Designing an antibody Fv against rodent S100-A11

The site on S100-A11, a small calcium-binding protein, posed a mixed chemical problem. Its helices presented greasy leucine, methionine and isoleucine side chains close to charged residues and polar amides, so a binder had to cover hydrophobic surface without burying polar groups unpaired. All structures and outcomes here came from a structural model and remain unverified predictions.

Target sequence: MPTETERCIESLIAVFQKYSGKDGNNTQLSKTEFLSFMNTELAAFTKNQKDPGVLDRMMKKLDLNCDGQLDFQEFLNLIGGLAIACHDSFIQTSQKRI

Starting Fv: VH: QVQLQESGAEVMKPGASVKISCKATGYRLLFYRTEWMKQRPGGGLEYIGEIYDFFDIEYYNEKFKGKATFTADTSSNTAYMQLSSLTSEDSAVYYCARGGQGLAYWGQGTTLTVSS VL: DIELTQSPATLSVTPGDSVSLSCRASQSIGTNLHWYQQKSHEPPRLLIKYASTRESGIPSRFSGSGSGTDFTLSINSVETEDFGMYFCGQLNEGSGTFGGGTKLEIK

In silico complex, binder last:
Amino acid sequence: MPTETERCIESLIAVFQKYSGKDGNNTQLSKTEFLSFMNTELAAFTKNQKDPGVLDRMMKKLDLNCDGQLDFQEFLNLIGGLAIACHDSFIQTSQKRI
Amino acid sequence: QVQLQESGAEVMKPGASVKISCKATGYRLLFYRTEWMKQRPGGGLEYIGEIYDFFDIEYYNEKFKGKATFTADTSSNTAYMQLSSLTSEDSAVYYCARGGQGLAYWGQGTTLTVSS
Amino acid sequence: DIELTQSPATLSVTPGDSVSLSCRASQSIGTNLHWYQQKSHEPPRLLIKYASTRESGIPSRFSGSGSGTDFTLSINSVETEDFGMYFCGQLNEGSGTFGGGTKLEIK
């Protein structure tokens, strides 16, 4: 049986493939697919952004090979960046409630 | 290992501009806030502001708006602070630090001297 | 704007003494308060984060307490390497304040 961590990894792979496959190339996310992913799976985060251009700039910063698309490694960098931010917010909130 | 290396000491004339660099190693600067502080001789620390490159966010303490400008270069993993219209009041040591969960990692400091 | 007031400004002690340093915030900041040590010609060193959590590698003789507006850094049995400046600080998404510092010096 897969461990909890293994299930999380499988879910990330599944989510990436779900959104990357819409344009027929399931190894990369296009800009359209990236925006669809952000607005659907991370809607709460997306609604908090004040600048409409921030997602476009974020994608450009994640696009290591500058091909206008995100591969799975670049997708994981996005997830990692968000996890770092959420973890820091969780720690600060927990400390403030004391 | 996590390290922040700042650019070397600067001697500048009033009215000039200077750009201080902060090169991060051991982590991706993109995913962390970079905090900037000022310390005058014998004085306490002042918070200048921060850049959070991942979210394209910059915050400036009101005292330093118009004085300090932050940028970052993802490819060189380096943050920058530019100080404009220098006066003798800008003479100080400037620190960068990695933000989050306190400030555990600091640059070595950049001494700026502004004199006629 | 949050102000941090440290006291005393100078604390003269003999190695082996136990001391307490105070930091008071102008409004409640929960436990969002950090303590730093700074020696001459060096950057600050994080000692205590979030009021009471000791940073990795910091000796157990350092401890922090408090919440809200009143915070204390305690040093049990001061060692010669502990002399220097101590700052409290708080940082919250684009804002930050440091106290004026307490100088810990040899009597």
């Amino acid at each position: 049986m897969p461990t909890e961590t293994e299930r999380c990894i499988e879910s990330l792979i599944a989510v990436f493939q779900k959104y990357s496959g819409k344009d027929g190339n399931n190894t990369q996310l296009s800009k359209t697919e990236f925006l669809s992913f952000m607005n659907t799976e991370l809607a709460a985060f997306t609604k908090n952004q004040k600048d409409p251009g921030v997602l476009d700039r974020m994608m450009k910063k994640l696009d290591l090979n500058c091909d206008g698309q995100l591969d799975f490694q670049e997708f994981l960098n996005l997830i990692g960046g968000l996890a770092i931010a959420c973890h820091d917010s969780f720690i600060q909130t927990s400390q403030k409630r004391i | 290992q996590v390290q922040l290396q700042e650019s070397g000491a600067e001697v500048m004339k009033p009215g000039a501009s200077v750009k201080i660099s902060c090169k991060a190693t051991g982590y991706r600067l993109l995913f962390y806030r970079t905090e900037w502080m000022k310390q005058r001789p014998g004085g306490g620390l002042e918070y200048i502001g921060e850049i959070y490159d991942f979210f394209d966010i910059e915050y400036y303490n009101e005292k330093f708006k118009g004085k300090a400008t932050f940028t970052a270069d993802t490819s060189s993993n380096t943050a920058y602070m530019q100080l404009s219209s220098l006066t003798s009041e800008d003479s100080a040591v400037y620190y960068c630090a990695r933000g989050g969960q306190g400030l555990a990692y600091w640059g070595q400091g950049t001494t700026l001297t502004v004199s006629s | 704007d949050i102000e941090l007031t440290q006291s005393p400004a100078t604390l003269s002690v003999t190695p082996g003494d136990s001391v307490s340093l105070s930091c008071r915030a102008s409004q409640s900041i929960g436990t969002n308060l950090h303590w730093y040590q700074q020696k001459s010609h060096e950057p600050p060193r994080l000692l205590i984060k979030y009021a009471s959590t000791r940073e990795s590698g910091i000796p157990s003789r350092f401890s922090g307490s408090g919440s809200g507006t009143d915070f204390t850094l305690s040093i049990n049995s001061v060692e010669t390497e502990d002399f220097g400046m101590y700052f409290c600080g708080q940082l919250n998404e684009g804002s930050g304040t440091f106290g004026g510092g307490t100088k810990l010096e040899i009597k």

Numbering runs sequentially along each chain, not by an antibody scheme. Binder residues are labelled heavy or light, and all others belong to the target. Each mutant was built on, and compared with, the baseline, meaning the best design up to that point.

The first mutant combined heavy p.Phe31Gln with light p.Thr31Arg. Heavy Phe31, in CDR-H1, had packed against Leu62, Asn77 and Gly81, while light Thr31, in CDR-L1, had hydrogen-bonded to Gln95 and touched Ile98. The pair gave a predicted gain and became the baseline. Heavy Gln31 hydrogen-bonded to the Asn77 backbone and lay against Gly81 and Ile84. Light Arg31 bonded to Gln95, including backbone to backbone, and light Asn32 and light Leu91 picked up hydrogen bonds to Gln92. Better polar pairing may have helped, but neither swap could be credited alone.

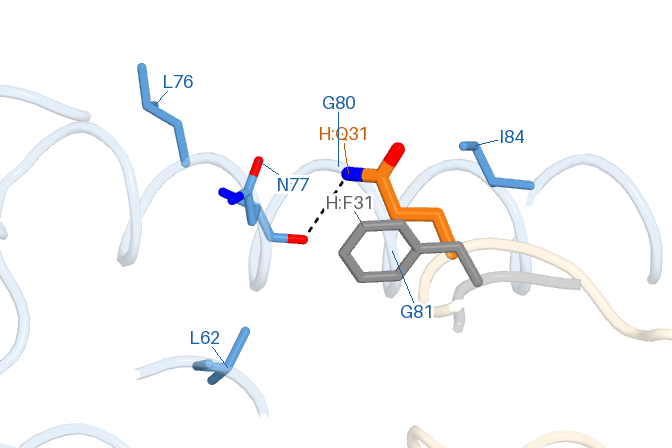
Heavy p.Phe31Gln near Leu62, Asn77, Gly81 and Ile84, with the old side chain gray, the new one orange and target residues blue. Only one of the repeated predictions is pictured each time, with dashes for its possible hydrogen bonds; only those that persist from model to model count as bonds in the text.

Heavy p.Phe55Gly came together with light p.Glu93Arg. The CDR-H2 phenylalanine had rested on Phe45, Leu82 and Ala85, whereas the CDR-L3 glutamate only grazed Ser89. Computed binding fell sharply, and the model could not place the Fv reliably. Stripping a side chain from a hydrophobic patch was a plausible cause, though the charge reversal could also have contributed.

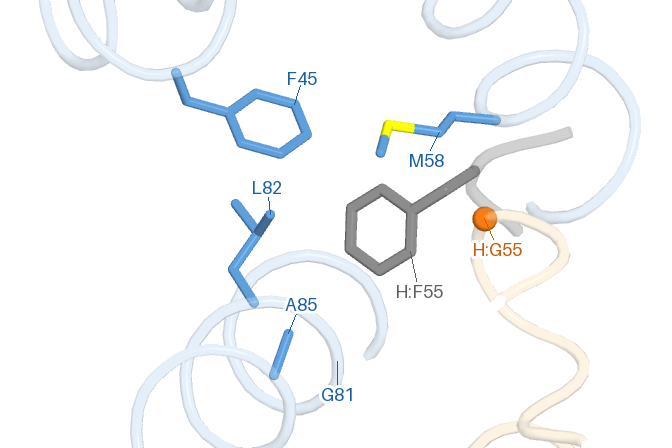
Heavy p.Phe55Gly with Phe45, Met58, Leu82 and Ala85.

Another pair, heavy p.Tyr52Val and heavy p.Asp56Ser, fell within CDR-H2. The tyrosine had brushed Gly81 and Ala85, and the aspartate had formed salt bridges with Arg57 and Lys61. This mutant badly underperformed in silico, with no dependable pose. Serine could not supply the negative charge, and valine may have supported the loop less well, but the two effects were not separable.

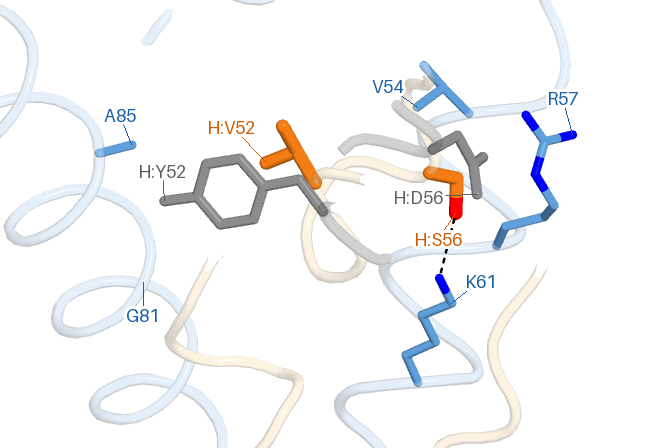
Heavy p.Tyr52Val and p.Asp56Ser with Arg57, Lys61, Gly81 and Ala85.

Heavy p.Gly102Val changed a CDR-H3 residue that had no steady contact with the target. The result was a large predicted loss, and the docking became uncertain. Contacts did not explain this. Glycine fits tight spaces and backbone angles that branched valine cannot, so the loop may have been distorted.

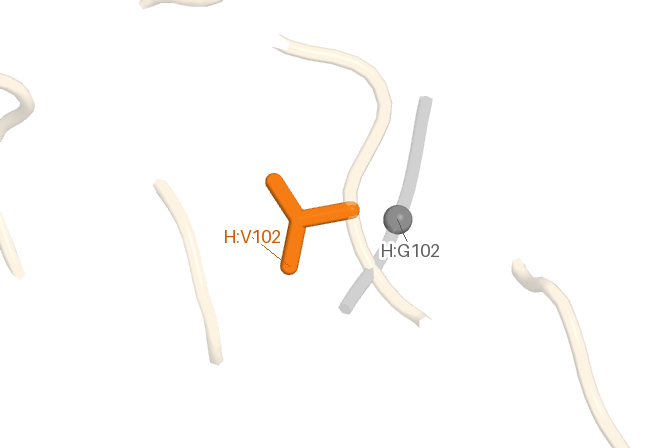
Heavy p.Gly102Val, with no target residue near enough to draw.

In CDR-H2, heavy p.Phe54Leu replaced a ring that had packed against Met58, Leu78 and Leu82. Computed binding went up, and the swap joined the baseline. The leucine settled against Leu62 and Gly81 instead. It kept the position hydrophobic, and its smaller, branched shape perhaps fitted between the helices more comfortably than a flat ring.

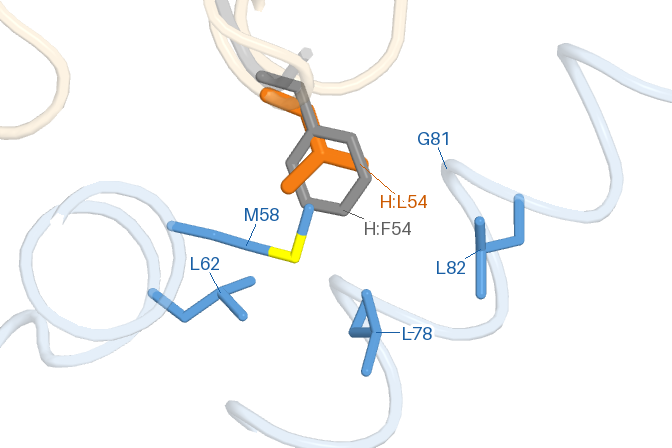
Heavy p.Phe54Leu among Met58, Leu62, Leu78, Gly81 and Leu82.

Heavy p.Gln31Gly removed the side chain that bonded to the Asn77 backbone and covered Gly81 and Ile84. It was predicted to diminish binding greatly, and no trustworthy pose emerged. Glycine offered neither an amide nor packing surface, and it may also have loosened CDR-H1.

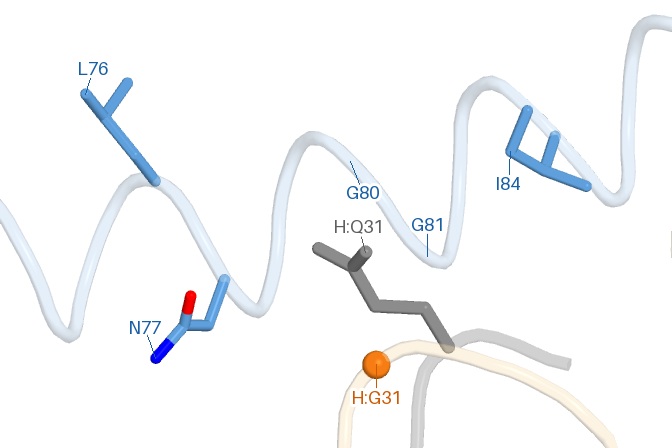
Heavy p.Gln31Gly beside Asn77, Gly81 and Ile84.

Heavy p.Gln31Thr put a short polar residue in place of that same glutamine and its contacts with Asn77, Gly81 and Ile84. Here too the predicted loss was large. Threonine packed only on Gly81. Elsewhere, heavy Arg33 gained a salt bridge to Asp88, while the framework residue heavy Thr74 left Lys61. Together with the glycine result, this suggested that the position needed reach, and that polarity alone was not enough.

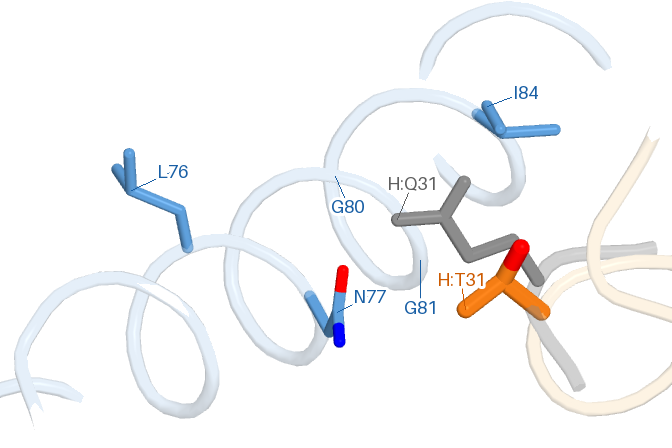
Heavy p.Gln31Thr beside Asn77, Gly81 and Ile84.

In CDR-L3, light p.Leu91Ile altered a residue that only lightly touched Gln92 in this baseline. Computed binding was essentially unchanged, so leucine stayed. Isoleucine hydrogen-bonded to Gln92 through its backbone, an interaction that required no particular side chain.

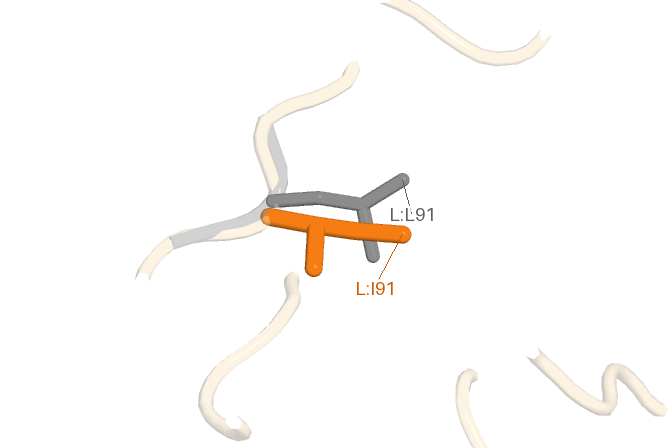
Light p.Leu91Ile, with no target residue within drawing range.

Heavy p.Arg33Thr shortened a CDR-H1 residue with no consistent target contact in the baseline. The mutant underperformed in silico. Threonine made no steady contact either, and heavy Gln31 added packing on Gly80, so the contacts left the loss unexplained. The arginine might have supported neighbouring loops or attracted Asp88 from a distance.

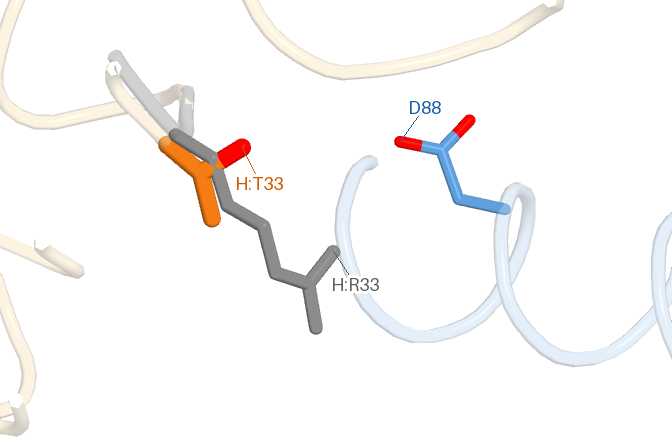
Heavy p.Arg33Thr with Asp88.

Also in CDR-H1, heavy p.Arg28Leu replaced an arginine that skimmed Leu64 and Asn77. The swap was predicted to boost binding and was carried into the baseline. Leucine packed against Asn77. A compact nonpolar group probably sat more easily there than a long, flexible, charged one with no salt-bridge partner on the target.

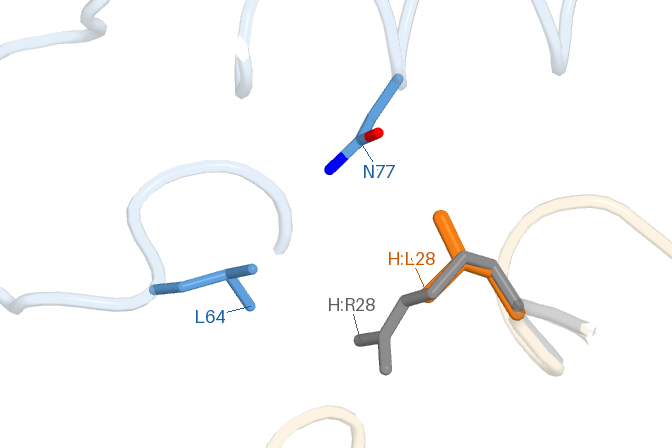
Heavy p.Arg28Leu near Leu64 and Asn77.

Heavy p.Asp56Tyr exchanged the carboxylate that paired with Arg57 and Lys61 for an aromatic ring. Computed binding went down. Tyrosine packed broadly over Val54, Arg57, Met58 and Lys61, but the salt bridges were gone. Heavy Asp53 also lost its backbone hydrogen bond to Lys61, although heavy Ala72 gained one. The extra packing apparently could not repay the lost charge pairing, a reading consistent with the earlier serine-containing mutant.

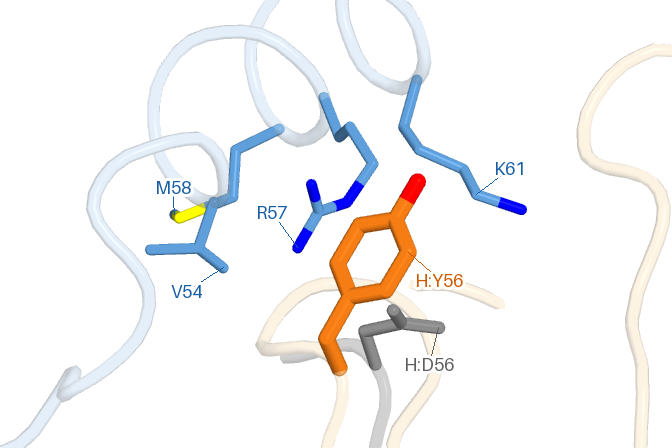
Heavy p.Asp56Tyr with Val54, Arg57, Met58 and Lys61.

Light p.Asn92Arg changed a CDR-L3 amide that hydrogen-bonded to the target's Gln92 and Lys96. There was no clear predicted gain or loss, and asparagine was retained. Arginine made only glancing contact with Gln92, and light Leu91 lost its bond to that residue. However, light Glu93 formed a salt bridge with Lys96, which may have offset the missing hydrogen bonds.

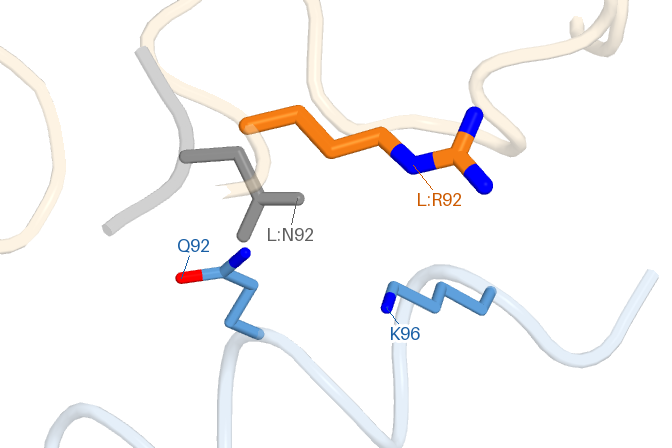
Light p.Asn92Arg with the target's Gln92 and Lys96.

In CDR-L2, light p.Tyr50Thr took away a ring lying against Ile91 and Gln95. A predicted loss followed. Threonine scarcely reached Gln95, and light Arg31 lost both its backbone bond to Gln95 and its packing on Ile98. The ring seemed to cover this stretch of helix while helping to hold CDR-L1 against it.

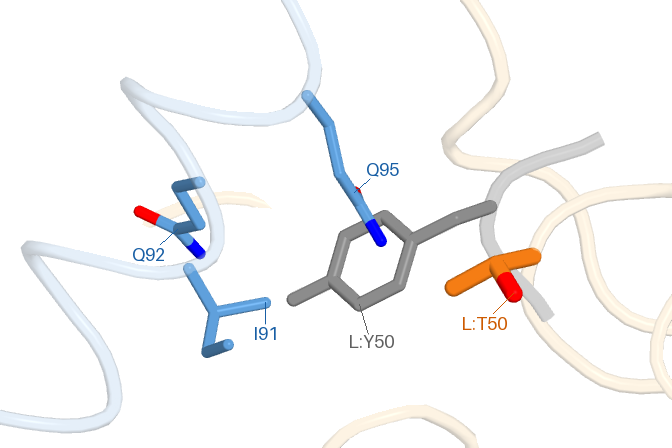
Light p.Tyr50Thr with Ile91, Gln92 and Gln95.

Heavy p.Phe55Leu revisited the ring resting on Phe45, Leu82 and Ala85. Computed binding held about level, and phenylalanine remained. Leucine made only faint contacts with Gln49, Val54, Met58 and Leu82, but heavy Tyr52 gained a hydrogen bond to the Gly81 backbone and heavy Leu54 reached Leu78. The loop apparently adjusted around a smaller hydrophobe, so an aromatic ring did not seem essential.

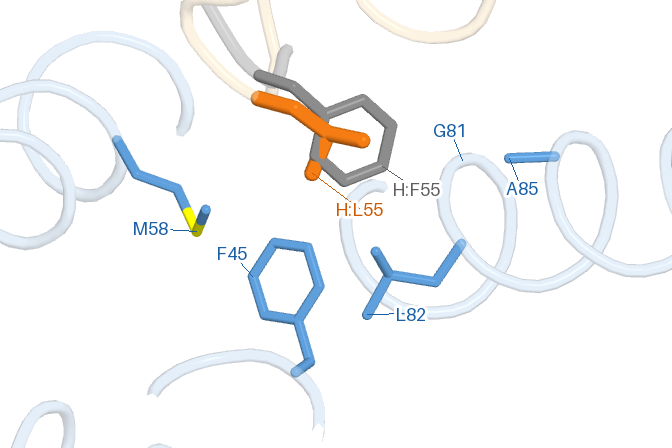
Heavy p.Phe55Leu with Phe45, Met58, Leu82 and Ala85.

Light p.Leu91Phe enlarged a residue whose backbone, in this baseline, bonded to Gln92. The mutant performed about as well in silico and was not adopted. The backbone bond persisted, though heavy Gln101 lost its packing on Ile91. As with isoleucine, the choice of hydrophobic side chain appeared to matter little.

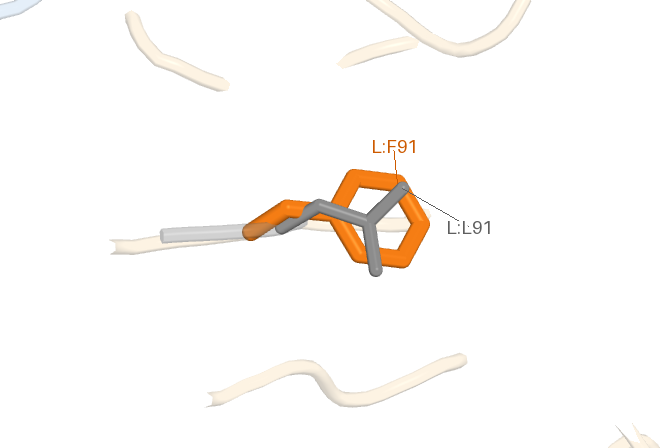
Light p.Leu91Phe, with no target residue close enough to show.

The best design overall carried heavy p.Arg28Leu, heavy p.Phe31Gln, heavy p.Phe54Leu and light p.Thr31Arg. It showed a large predicted gain over the starting Fv, and its interface was modelled with confidence.

Final Fv: VH: QVQLQESGAEVMKPGASVKISCKATGYLLLQYRTEWMKQRPGGGLEYIGEIYDLFDIEYYNEKFKGKATFTADTSSNTAYMQLSSLTSEDSAVYYCARGGQGLAYWGQGTTLTVSS VL: DIELTQSPATLSVTPGDSVSLSCRASQSIGRNLHWYQQKSHEPPRLLIKYASTRESGIPSRFSGSGSGTDFTLSINSVETEDFGMYFCGQLNEGSGTFGGGTKLEIK

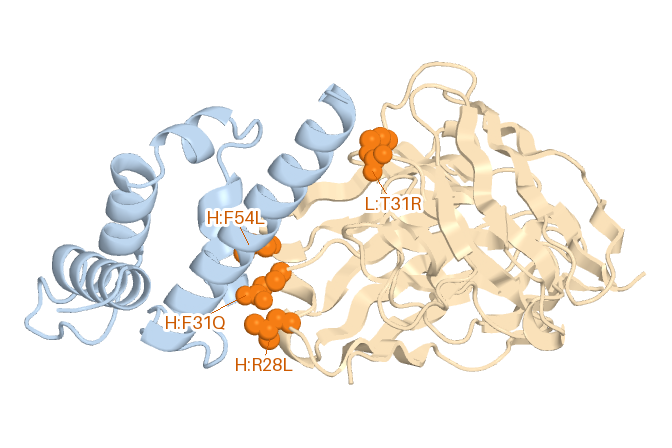
The whole final complex, with the target pale blue, the binder pale orange and side chains that differ from the start as orange spheres.

The predictions favored a binder that matched each part of this site separately. Around Phe45, Leu62, Gly81, Leu82 and Ala85, that meant hydrophobes: leucine at heavy 54, and phenylalanine or leucine at heavy 55. Near Asn77, they favored leucine at heavy 28 and the long amide of glutamine at heavy 31. Arg57 and Lys61 were best met by aspartate at heavy 56, with heavy Asp53 also pairing with Lys61. Along Ile91 to Ile98, the preferred design had tyrosine at light 50 and backbone hydrogen bonds from light Arg31 and light Leu91, while light 91 and light 92 tolerated the swaps tried.

The predictions argued against short side chains at heavy 31 or light 50, and against trading the charge at heavy 56 for bulk. They also favored keeping heavy Gly102 and heavy Arg33, both of which mattered to computed binding without steadily touching the target.